The target is the DEAD-box ATP-dependent RNA helicase CshA from Eubacteriales, possibly a single domain of it, and the binder is a nanobody. Residues are numbered sequentially along each chain.

Target sequence: MKDPVTISIKKEEVTLDTIKQDVVETTDRKKQDALCTVLDQDNPFMAIIFCRTKRRADELEIALYRRGYNCEKIHSDIIQSKRERIMKTFRHGDFQYLIATDVASRGLDISGVSHIYNYDIPESVENYIHRIGRTGRAGEEGYTCLFIDPKDKGMLAEIEKTIKFKIPRRKLD

Starting binder, the first parent sequence: QVQLQESGGGLVQAGGSLRLSCAASGSTVSGRSVTWYRQAPGKQREWVATMGVSGRTVYASSVEGRFTLSRDNAKNTVYLQMNSLKPEDTAVYYCNLWKRGEPYWGQGTQVTVSS

Predicted structure:
Amino acid sequence: MKDPVTISIKKEEVTLDTIKQDVVETTDRKKQDALCTVLDQDNPFMAIIFCRTKRRADELEIALYRRGYNCEKIHSDIIQSKRERIMKTFRHGDFQYLIATDVASRGLDISGVSHIYNYDIPESVENYIHRIGRTGRAGEEGYTCLFIDPKDKGMLAEIEKTIKFKIPRRKLD
Amino acid sequence: QVQLQESGGGLVQAGGSLRLSCAASGSTVSGRSVTWYRQAPGKQREWVATMGVSGRTVYASSVEGRFTLSRDNAKNTVYLQMNSLKPEDTAVYYCNLWKRGEPYWGQGTQVTVSS
Repeated sequence: MKDPVTISIKKEEVTLDTIKQDVVETTDRKKQDALCTVLDQDNPFMAIIFCRTKRRADELEIALYRRGYNCEKIHSDIIQSKRERIMKTFRHGDFQYLIATDVASRGLDISGVSHIYNYDIPESVENYIHRIGRTGRAGEEGYTCLFIDPKDKGMLAEIEKTIKFKIPRRKLD
Repeated sequence: QVQLQESGGGLVQAGGSLRLSCAASGSTVSGRSVTWYRQAPGKQREWVATMGVSGRTVYASSVEGRFTLSRDNAKNTVYLQMNSLKPEDTAVYYCNLWKRGEPYWGQGTQVTVSS
């Protein structure tokens, strides 16, 4: 039995042992199809999907609506009262997928989700740890899946080095 | 016990207009994701338009510019205004609402567009 792995970033701690981590190797062009394949296989009660930018979150929201997914986006341009309403409805299970950017998510209470999808690789290892720390709590196992384009291999290597673990590659076929 | 009732369908000539209603009971429409789908005979159900929890509207490319979503909170109803109708728009139109992890569907309203 392995000892718990705890990673401390800027005096915040995240225990990784309760979080199953996967990587899906894809391209930016194929990433939406890859994401939807994973969402169909997993079908979580509720999950967060992280995008790097507001524009990418906007584009993904429309793409997921067109494919019949129940989602809402949140980013910093959304006024506070609307952000609070989105979060309240998410916690109540009134939509399945929250699409967020790193900046917008830091001030939100979104603990207790079962699945984290990193549609875009985070810009730093710190952001990766903060993203995945939203799951795997209160005796429940969490799941995270990172979608990478070949250009992301450098950041992936930095993440794997910091967490001292080579993240398994998930095959969609 | 969320219940949705679609209405406003009918027969209309190409180029005409109809307004569909989705009236809800057992849940508010305000602050909820309400979606219209349609299904023609022998075809899969097709997404038409969504009013998200924030009130933002998004439309399928086939209907954008012709269809408009609106909401009347006092009547607890979402409307789909359909203008410049085409024979391809002929279908049963369904509204859908999510509450507490469960989707709810109406029974549908028939829209028939004659050439």

Nothing described here was made or tested in a laboratory; the structures and the effects on binding are all computed.

## Design 1: Val58 to His and Gly101 to Leu

With Val58 to His and Gly101 to Leu in place, the binder was predicted to underperform the parent sequence, which stayed unchanged. In the parent, Val58 in CDR2 lay against the target's Ile62 and Tyr65, while Gly101 in CDR3 paired backbone to backbone with the target's Gly93. The model could not settle on a placement for the new binder, so neither edit can be blamed alone. A plausible reason is that leucine brought bulk to a spot where glycine had no side chain.

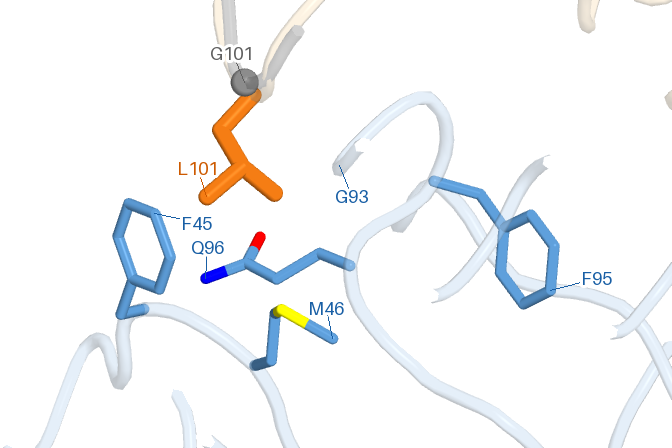
Close-up of the Gly101 to Leu edit, with the old side chain in gray, the new one in orange and the target's Phe45, Met46, Gly93, Phe95 and Gln96 in blue. Throughout, dashed lines are the polar contacts of just the one model drawn; some don't hold up in repeat predictions, and the text doesn't count them.

## Design 2: Ser33 to Tyr

With Ser33 to Tyr installed, the binder was predicted to prove inferior to the parent sequence, and the edit was dropped. Ser33, in CDR1, had made only slight contact with the target's Asn70 and Glu72. Tyrosine offered a ring and far more surface, but no reliable placement emerged. Because this edit was made alone, the predicted loss belongs to it. Tyrosine was probably too large for the space that serine had occupied.

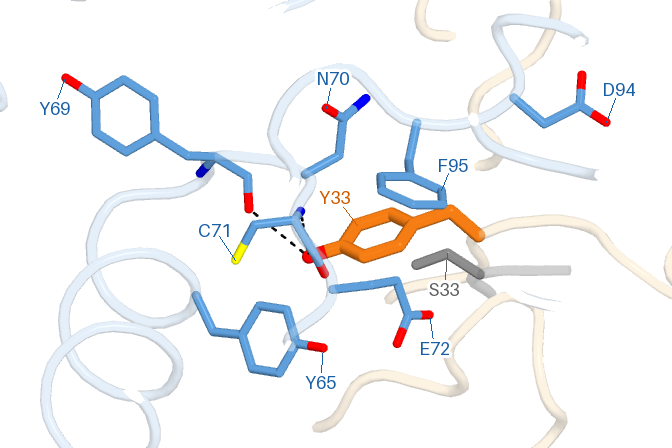
Close-up of the Ser33 to Tyr edit near the target's Tyr65, Tyr69, Asn70, Cys71, Glu72, Asp94 and Phe95.

## Design 3: Gly31 to Ser and Gly101 to His

For this binder, Gly31 to Ser with Gly101 to His was predicted to hinder binding, so the parent sequence was kept. Gly31 in CDR1 had only grazed the target's Arg85 and Thr89. Gly101 again had more to lose, namely its backbone hydrogen bond with the target's Gly93. The modelled position of the changed binder was uncertain, and the two effects cannot be separated. Histidine, like leucine before it, may simply have been too big at position 101.

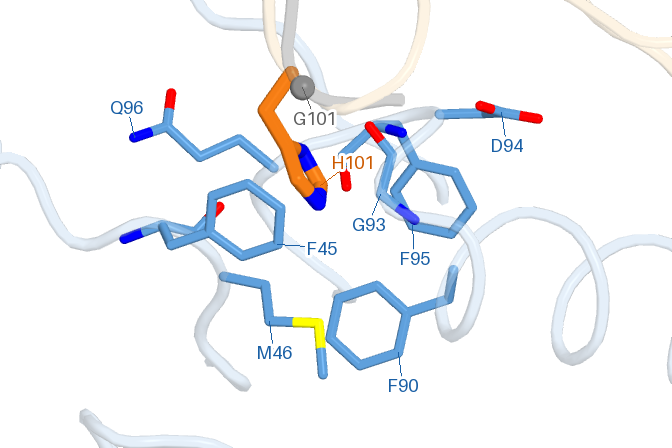
Close-up of the Gly101 to His edit, with the variant laid onto the earlier design's pose, near the target's Phe45, Met46, Phe90, Gly93, Asp94, Phe95 and Gln96.

## Design 4: Ser33 to Ala and Ser54 to Glu

The variant with Ser33 to Ala and Ser54 to Glu behaved, by prediction, as an improved binder, and both edits entered the parent sequence. Ala33 kept the same faint contact with the target's Asn70 and Glu72 that serine had made. At position 54, in CDR2, the change was larger: serine had only brushed the target's Glu72, Lys82 and Ile86, whereas Glu54 lay against Lys82, Arg85 and Ile86 and formed a salt bridge with Arg85. The binder's Trp47 also gained contact with the target's Ile62. Glutamate's negative charge likely suited this positively charged stretch of helix, though the edits were not tested apart.

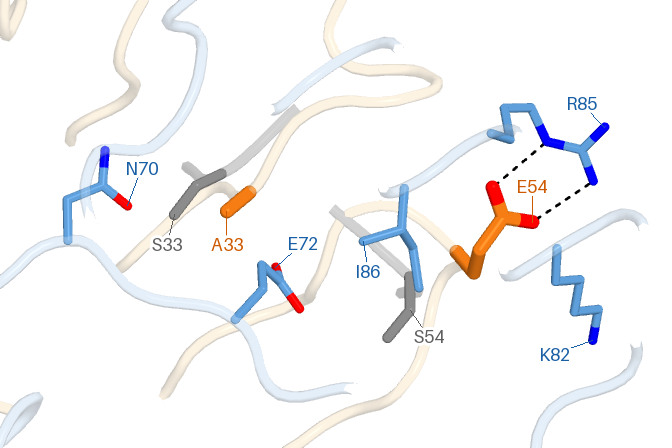
Close-up of the Ser54 to Glu and Ser33 to Ala edits near the target's Asn70, Glu72, Lys82, Arg85 and Ile86.

## Design 5: Arg56 to Lys and Gly101 to Arg

With Arg56 to Lys and Gly101 to Arg in place, the binder was predicted to fall far behind the parent sequence, and neither edit was kept. Arg56 in CDR2 had formed a salt bridge with the target's Glu61, despite sitting near the like-charged Lys73. Gly101 had held its backbone bond with the target's Gly93. No dependable pose was found for the new pair. Lysine keeps the positive charge, so lost charge cannot be the explanation at 56; the bulk of arginine at 101 is one possibility.

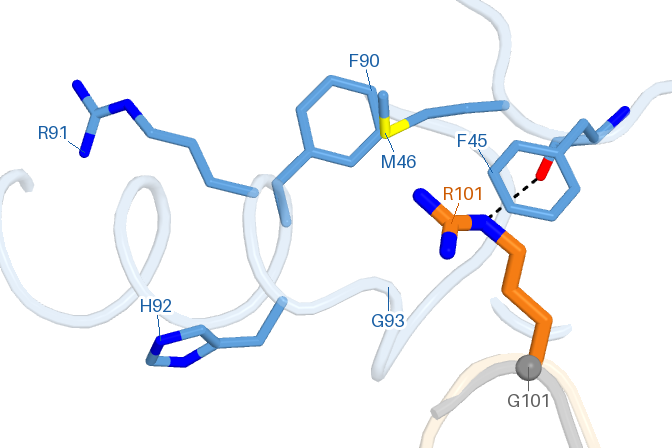
Close-up of the Gly101 to Arg edit near the target's Phe45, Met46, Phe90, Arg91, His92 and Gly93.

## Design 6: Ala33 to Ile

With Ala33 to Ile installed, the binder was predicted to prove superior to the parent sequence, and Ile33 was carried forward beside Glu54. Alanine had made only light contact with the target's Asn70 and Glu72. Isoleucine instead rested firmly against Glu72 and Phe95. This was a lone edit, so the predicted gain is its own. The likely reason is added greasy surface meeting the target's Phe95, from a side chain smaller than the tyrosine that had failed here.

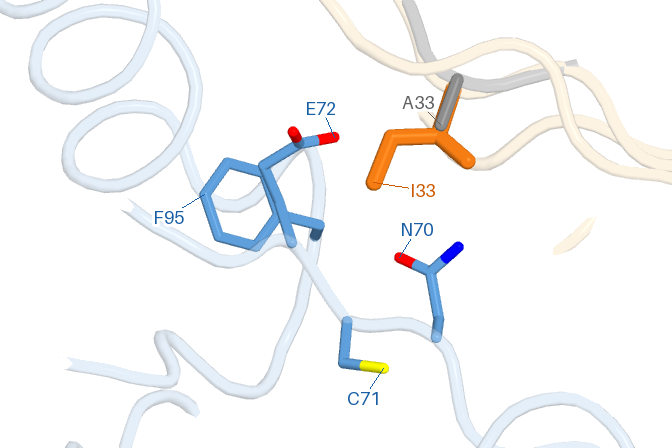
Close-up of the Ala33 to Ile edit near the target's Asn70, Cys71, Glu72 and Phe95.

## Design 7: Arg32 to Lys and Gly52 to His

For this binder, Arg32 to Lys with Gly52 to His was predicted to hinder binding, and the parent sequence stood. Lys32, in CDR1, preserved the salt bridge that arginine had made with the target's Asp94. In CDR2, His52 replaced a glycine that had just touched Glu72, and it gained hydrogen bonds to the target's Glu61, Tyr65 and Glu72. Yet the binder's Val53 lost its packing against Glu72, and Val58 lost its contact with Tyr65. The new side chain may have disturbed its neighbors; more contacts at one position did not mean a better predicted binder.

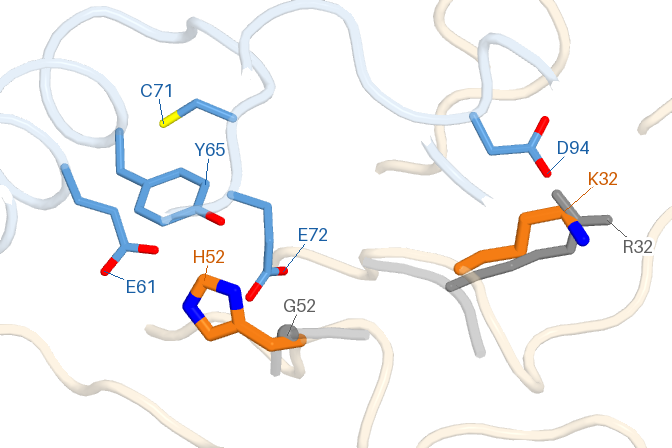
Close-up of the Gly52 to His and Arg32 to Lys edits near the target's Glu61, Tyr65, Cys71, Glu72 and Asp94.

## Design 8: Ile33 to Val and Trp98 to Phe

The variant with Ile33 to Val and Trp98 to Phe behaved, by prediction, as an improved binder, and both edits joined the parent sequence. Val33 still met the target's Phe95, but now touched Asn70 rather than Glu72. In CDR3, Trp98 had packed against Asn70 and Gln96; Phe98 kept both and added Asp94 and Phe95. The smaller ring perhaps settled more closely into this part of the target, though the contribution of each edit remains unknown.

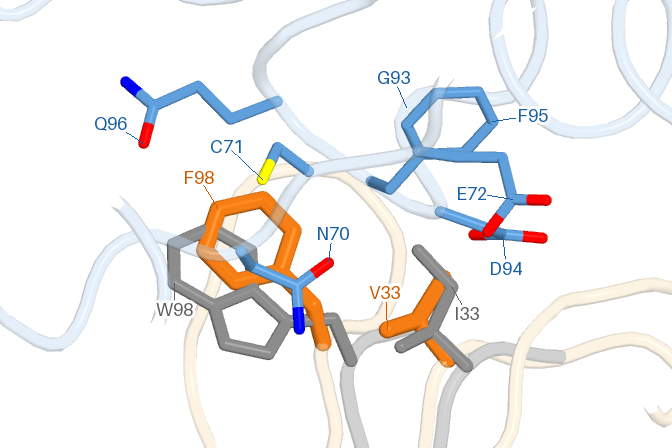
Close-up of the Trp98 to Phe and Ile33 to Val edits near the target's Asn70, Cys71, Glu72, Gly93, Asp94, Phe95 and Gln96.

## Design 9: Arg32 to Lys and Phe98 to Leu

With Arg32 to Lys and Phe98 to Leu in place, the binder was predicted to outbind the parent sequence, so Lys32 and Leu98 were carried forward with Val33 and Glu54. Lys32 kept both the packing and the salt bridge with the target's Asp94. Leu98 touched the same four target residues as phenylalanine had: Asn70, Asp94, Phe95 and Gln96. The listed contacts therefore do not explain the gain. They show only that a positive charge at 32 and a greasy side chain at 98 were both retained.

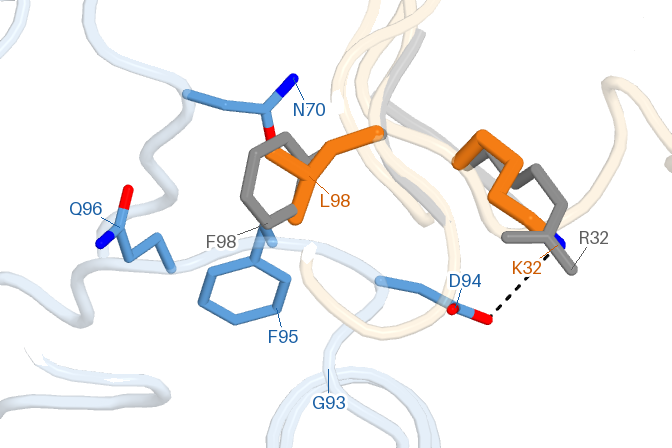
Close-up of the Phe98 to Leu and Arg32 to Lys edits near the target's Asn70, Gly93, Asp94, Phe95 and Gln96.

## Design 10: Val33 to Tyr and Arg56 to His

With Val33 to Tyr and Arg56 to His installed, the binder was predicted to prove far inferior to the parent sequence, which was retained. Val33 had packed against the target's Asn70 and Phe95, and its backbone had hydrogen bonded to Asn70. Arg56 by now bridged to both Glu61 and Glu72. The model lost confidence in how the altered binder sat. Tyrosine had already failed alone at 33, in an earlier parent, and its size may again have been the trouble; the share owed to His56 is unclear.

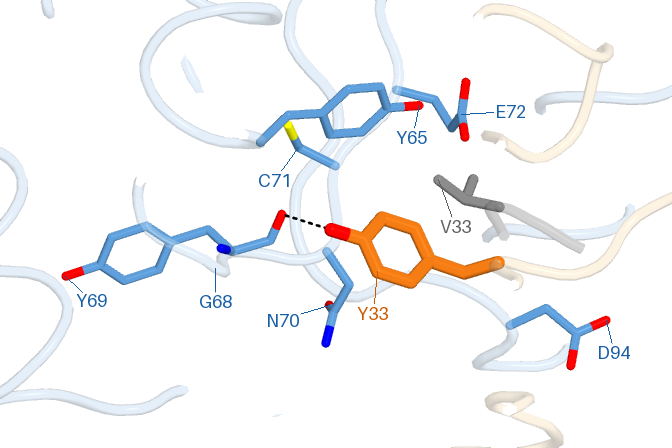
Close-up of the Val33 to Tyr edit near the target's Tyr65, Gly68, Tyr69, Asn70, Cys71, Glu72 and Asp94.

## Design 11: Val33 to Pro and Arg56 to Ser

For this binder, Val33 to Pro with Arg56 to Ser was predicted to hinder binding severely, and neither edit was kept. Pro33 still touched the target's Phe95 but lost both the packing against Asn70 and the backbone hydrogen bond to it. Ser56 held no lasting contact with the target, where arginine had made salt bridges with Glu61 and Glu72. Serine carries no charge with which to replace them, a probable part of the large predicted drop.

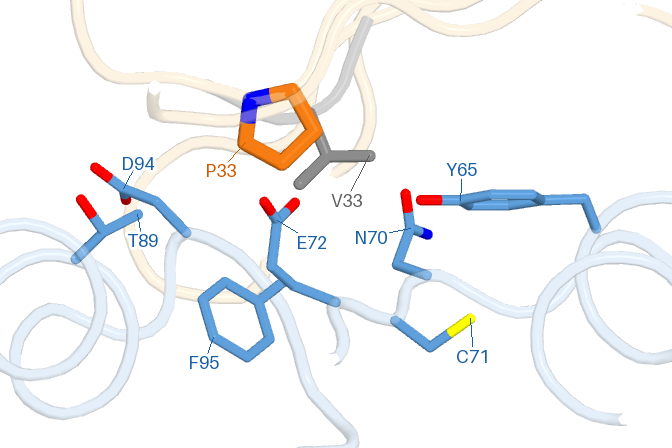
Close-up of the Val33 to Pro edit near the target's Tyr65, Asn70, Cys71, Glu72, Thr89, Asp94 and Phe95.

## Design 12: Arg56 to Leu and Lys99 to Gln

The variant with Arg56 to Leu and Lys99 to Gln behaved, by prediction, as a badly compromised binder, and the parent sequence was unchanged. Lys99 in CDR3 had made only marginal contact with the target's Gly93 and Asp94, while Arg56 had bridged to Glu61 and Glu72. No trustworthy arrangement was obtained for the new binder. Leucine is greasy and uncharged, so it probably could not satisfy those two acidic residues, although the effect of Gln99 was not isolated.

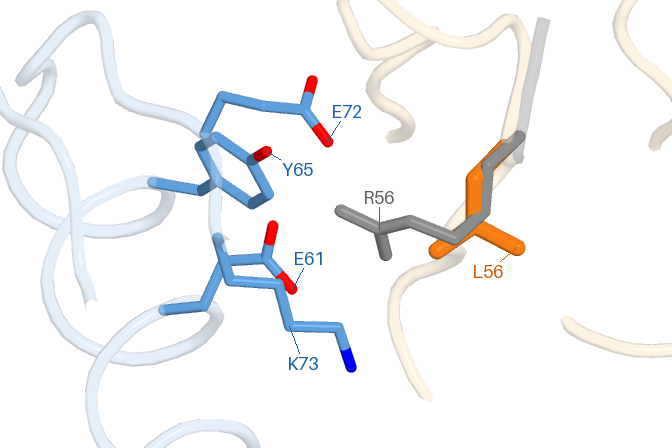
Close-up of the Arg56 to Leu edit, with the variant laid onto the earlier design's pose, near the target's Glu61, Tyr65, Glu72 and Lys73.

## Design 13: Lys32 to Val and Glu54 to Pro

With Lys32 to Val and Glu54 to Pro in place, the binder was predicted to underperform the parent sequence by a wide margin, and both edits were discarded. Val32 found no stable partner on the target, so the salt bridge with Asp94 was gone. Pro54 left Lys82, Arg85 and Ile86 and lay against Tyr65 and Asn70 instead, in a binder that had shifted to a different pose. Removing two charged side chains likely cost the original pose some of its anchoring.

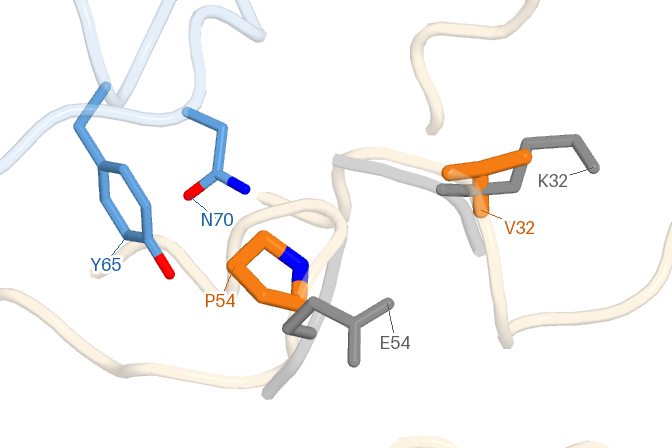
Close-up of the Glu54 to Pro and Lys32 to Val edits, with the old binder laid onto the new pose, near the target's Tyr65 and Asn70.

## Design 14: Lys32 to His and Gly101 to Ser

With Lys32 to His and Gly101 to Ser installed, the binder was predicted to prove far inferior to the parent sequence, which stayed as it was. His32 still packed against the target's Asp94, but with a hydrogen bond in place of the salt bridge. Ser101 kept the backbone bond with Gly93 and added contact with Phe45. Elsewhere, the binder's Val33 lost its packing on Asn70, and Glu54 lost Ile86. The weaker charge of histidine may have mattered, but these modest changes do not fully account for so large a drop.

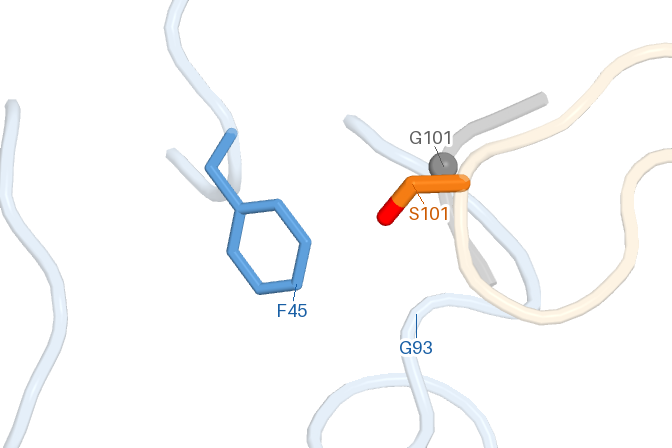
Close-up of the Gly101 to Ser edit near the target's Phe45 and Gly93.

## Design 15: Gly52 to Asp and Gly101 to Tyr

For this binder, Gly52 to Asp with Gly101 to Tyr was predicted to hinder binding strongly, and the parent sequence was kept. Gly52 had barely met the target's Glu72, and Gly101 had supplied its backbone bond to Gly93. The model gave no clear position for the double variant. Both edits put a side chain where there had been none, and crowding is a reasonable suspicion at either site.

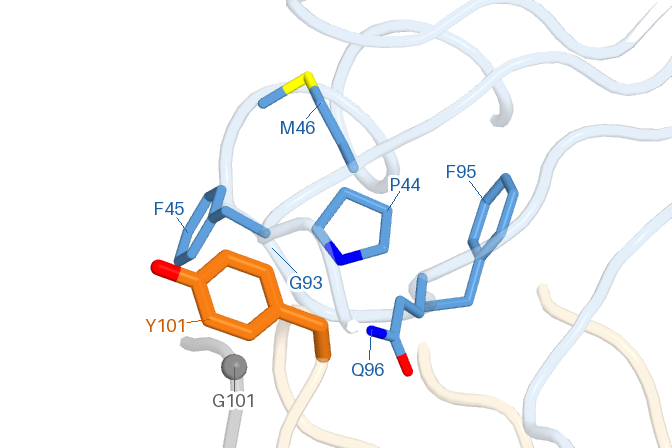
Close-up of the Gly101 to Tyr edit, with the variant laid onto the earlier design's pose, near the target's Pro44, Phe45, Met46, Gly93, Phe95 and Gln96.

## Design 16: Val53 to His and Glu54 to Trp

The variant with Val53 to His and Glu54 to Trp behaved, by prediction, as a severely compromised binder, and neither edit was carried forward. Val53 had packed against the target's Ile86, Thr89 and Phe95, with a backbone hydrogen bond to Glu72. Glu54 had held its salt bridge with Arg85. The new binder could not be placed with confidence. Tryptophan is large but uncharged, so it could not have replaced that salt bridge.

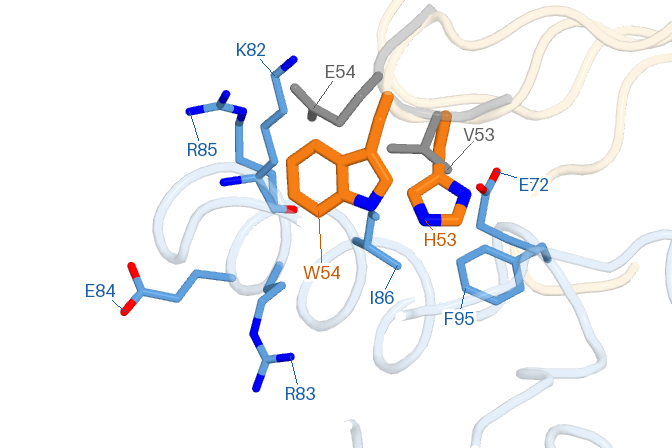
Close-up of the Val53 to His and Glu54 to Trp edits, with the variant laid onto the earlier design's pose, near the target's Glu72, Lys82, Arg83, Glu84, Arg85, Ile86 and Phe95.

## The best design

The parent sequence left standing was the product of design 9. It carried Lys32, Val33, Glu54 and Leu98, and was predicted to bind far better than the starting binder.

Best binder: QVQLQESGGGLVQAGGSLRLSCAASGSTVSGKVVTWYRQAPGKQREWVATMGVEGRTVYASSVEGRFTLSRDNAKNTVYLQMNSLKPEDTAVYYCNLLKRGEPYWGQGTQVTVSS

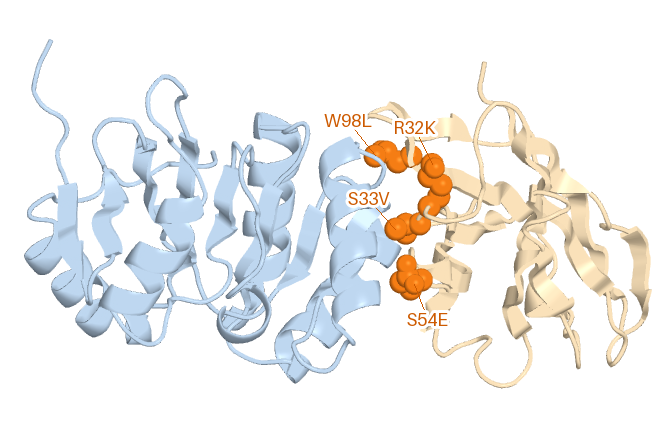
The whole final complex, with the target in pale blue, the binder in pale orange and the side chains that differ from the start as orange spheres.

## What this target wants from a binder

The predictions favored charges matched to the target's own. Position 54 called for a negative side chain facing Lys82 and Arg85, and proline and tryptophan there came with large losses. Position 56 called for arginine facing Glu61 and Glu72; lysine, histidine, serine and leucine all appeared in far worse designs, though always beside a second edit. Position 32 called for a full positive charge near Asp94. Lysine served in the best design, while valine and histidine accompanied large drops.

Between these charges, the predictions favored compact, greasy side chains. At 33, isoleucine improved on alanine by itself, and valine was kept in a later gain; tyrosine failed alone, and proline fared badly in a pair. At 98, phenylalanine and then leucine came with gains, always in company. Valines at 53 and 58 packed well, and the histidines tried there came in losing pairs.

Gly101 is best left alone: leucine, histidine, arginine, serine and tyrosine all came with losses, though never as lone edits. Gly52 deserves similar caution, since histidine and aspartate both appeared in worse designs. The broader lesson is to protect the backbone bond to Gly93 and the matched charges, and to avoid bulk at the glycines, even when it promises new contacts.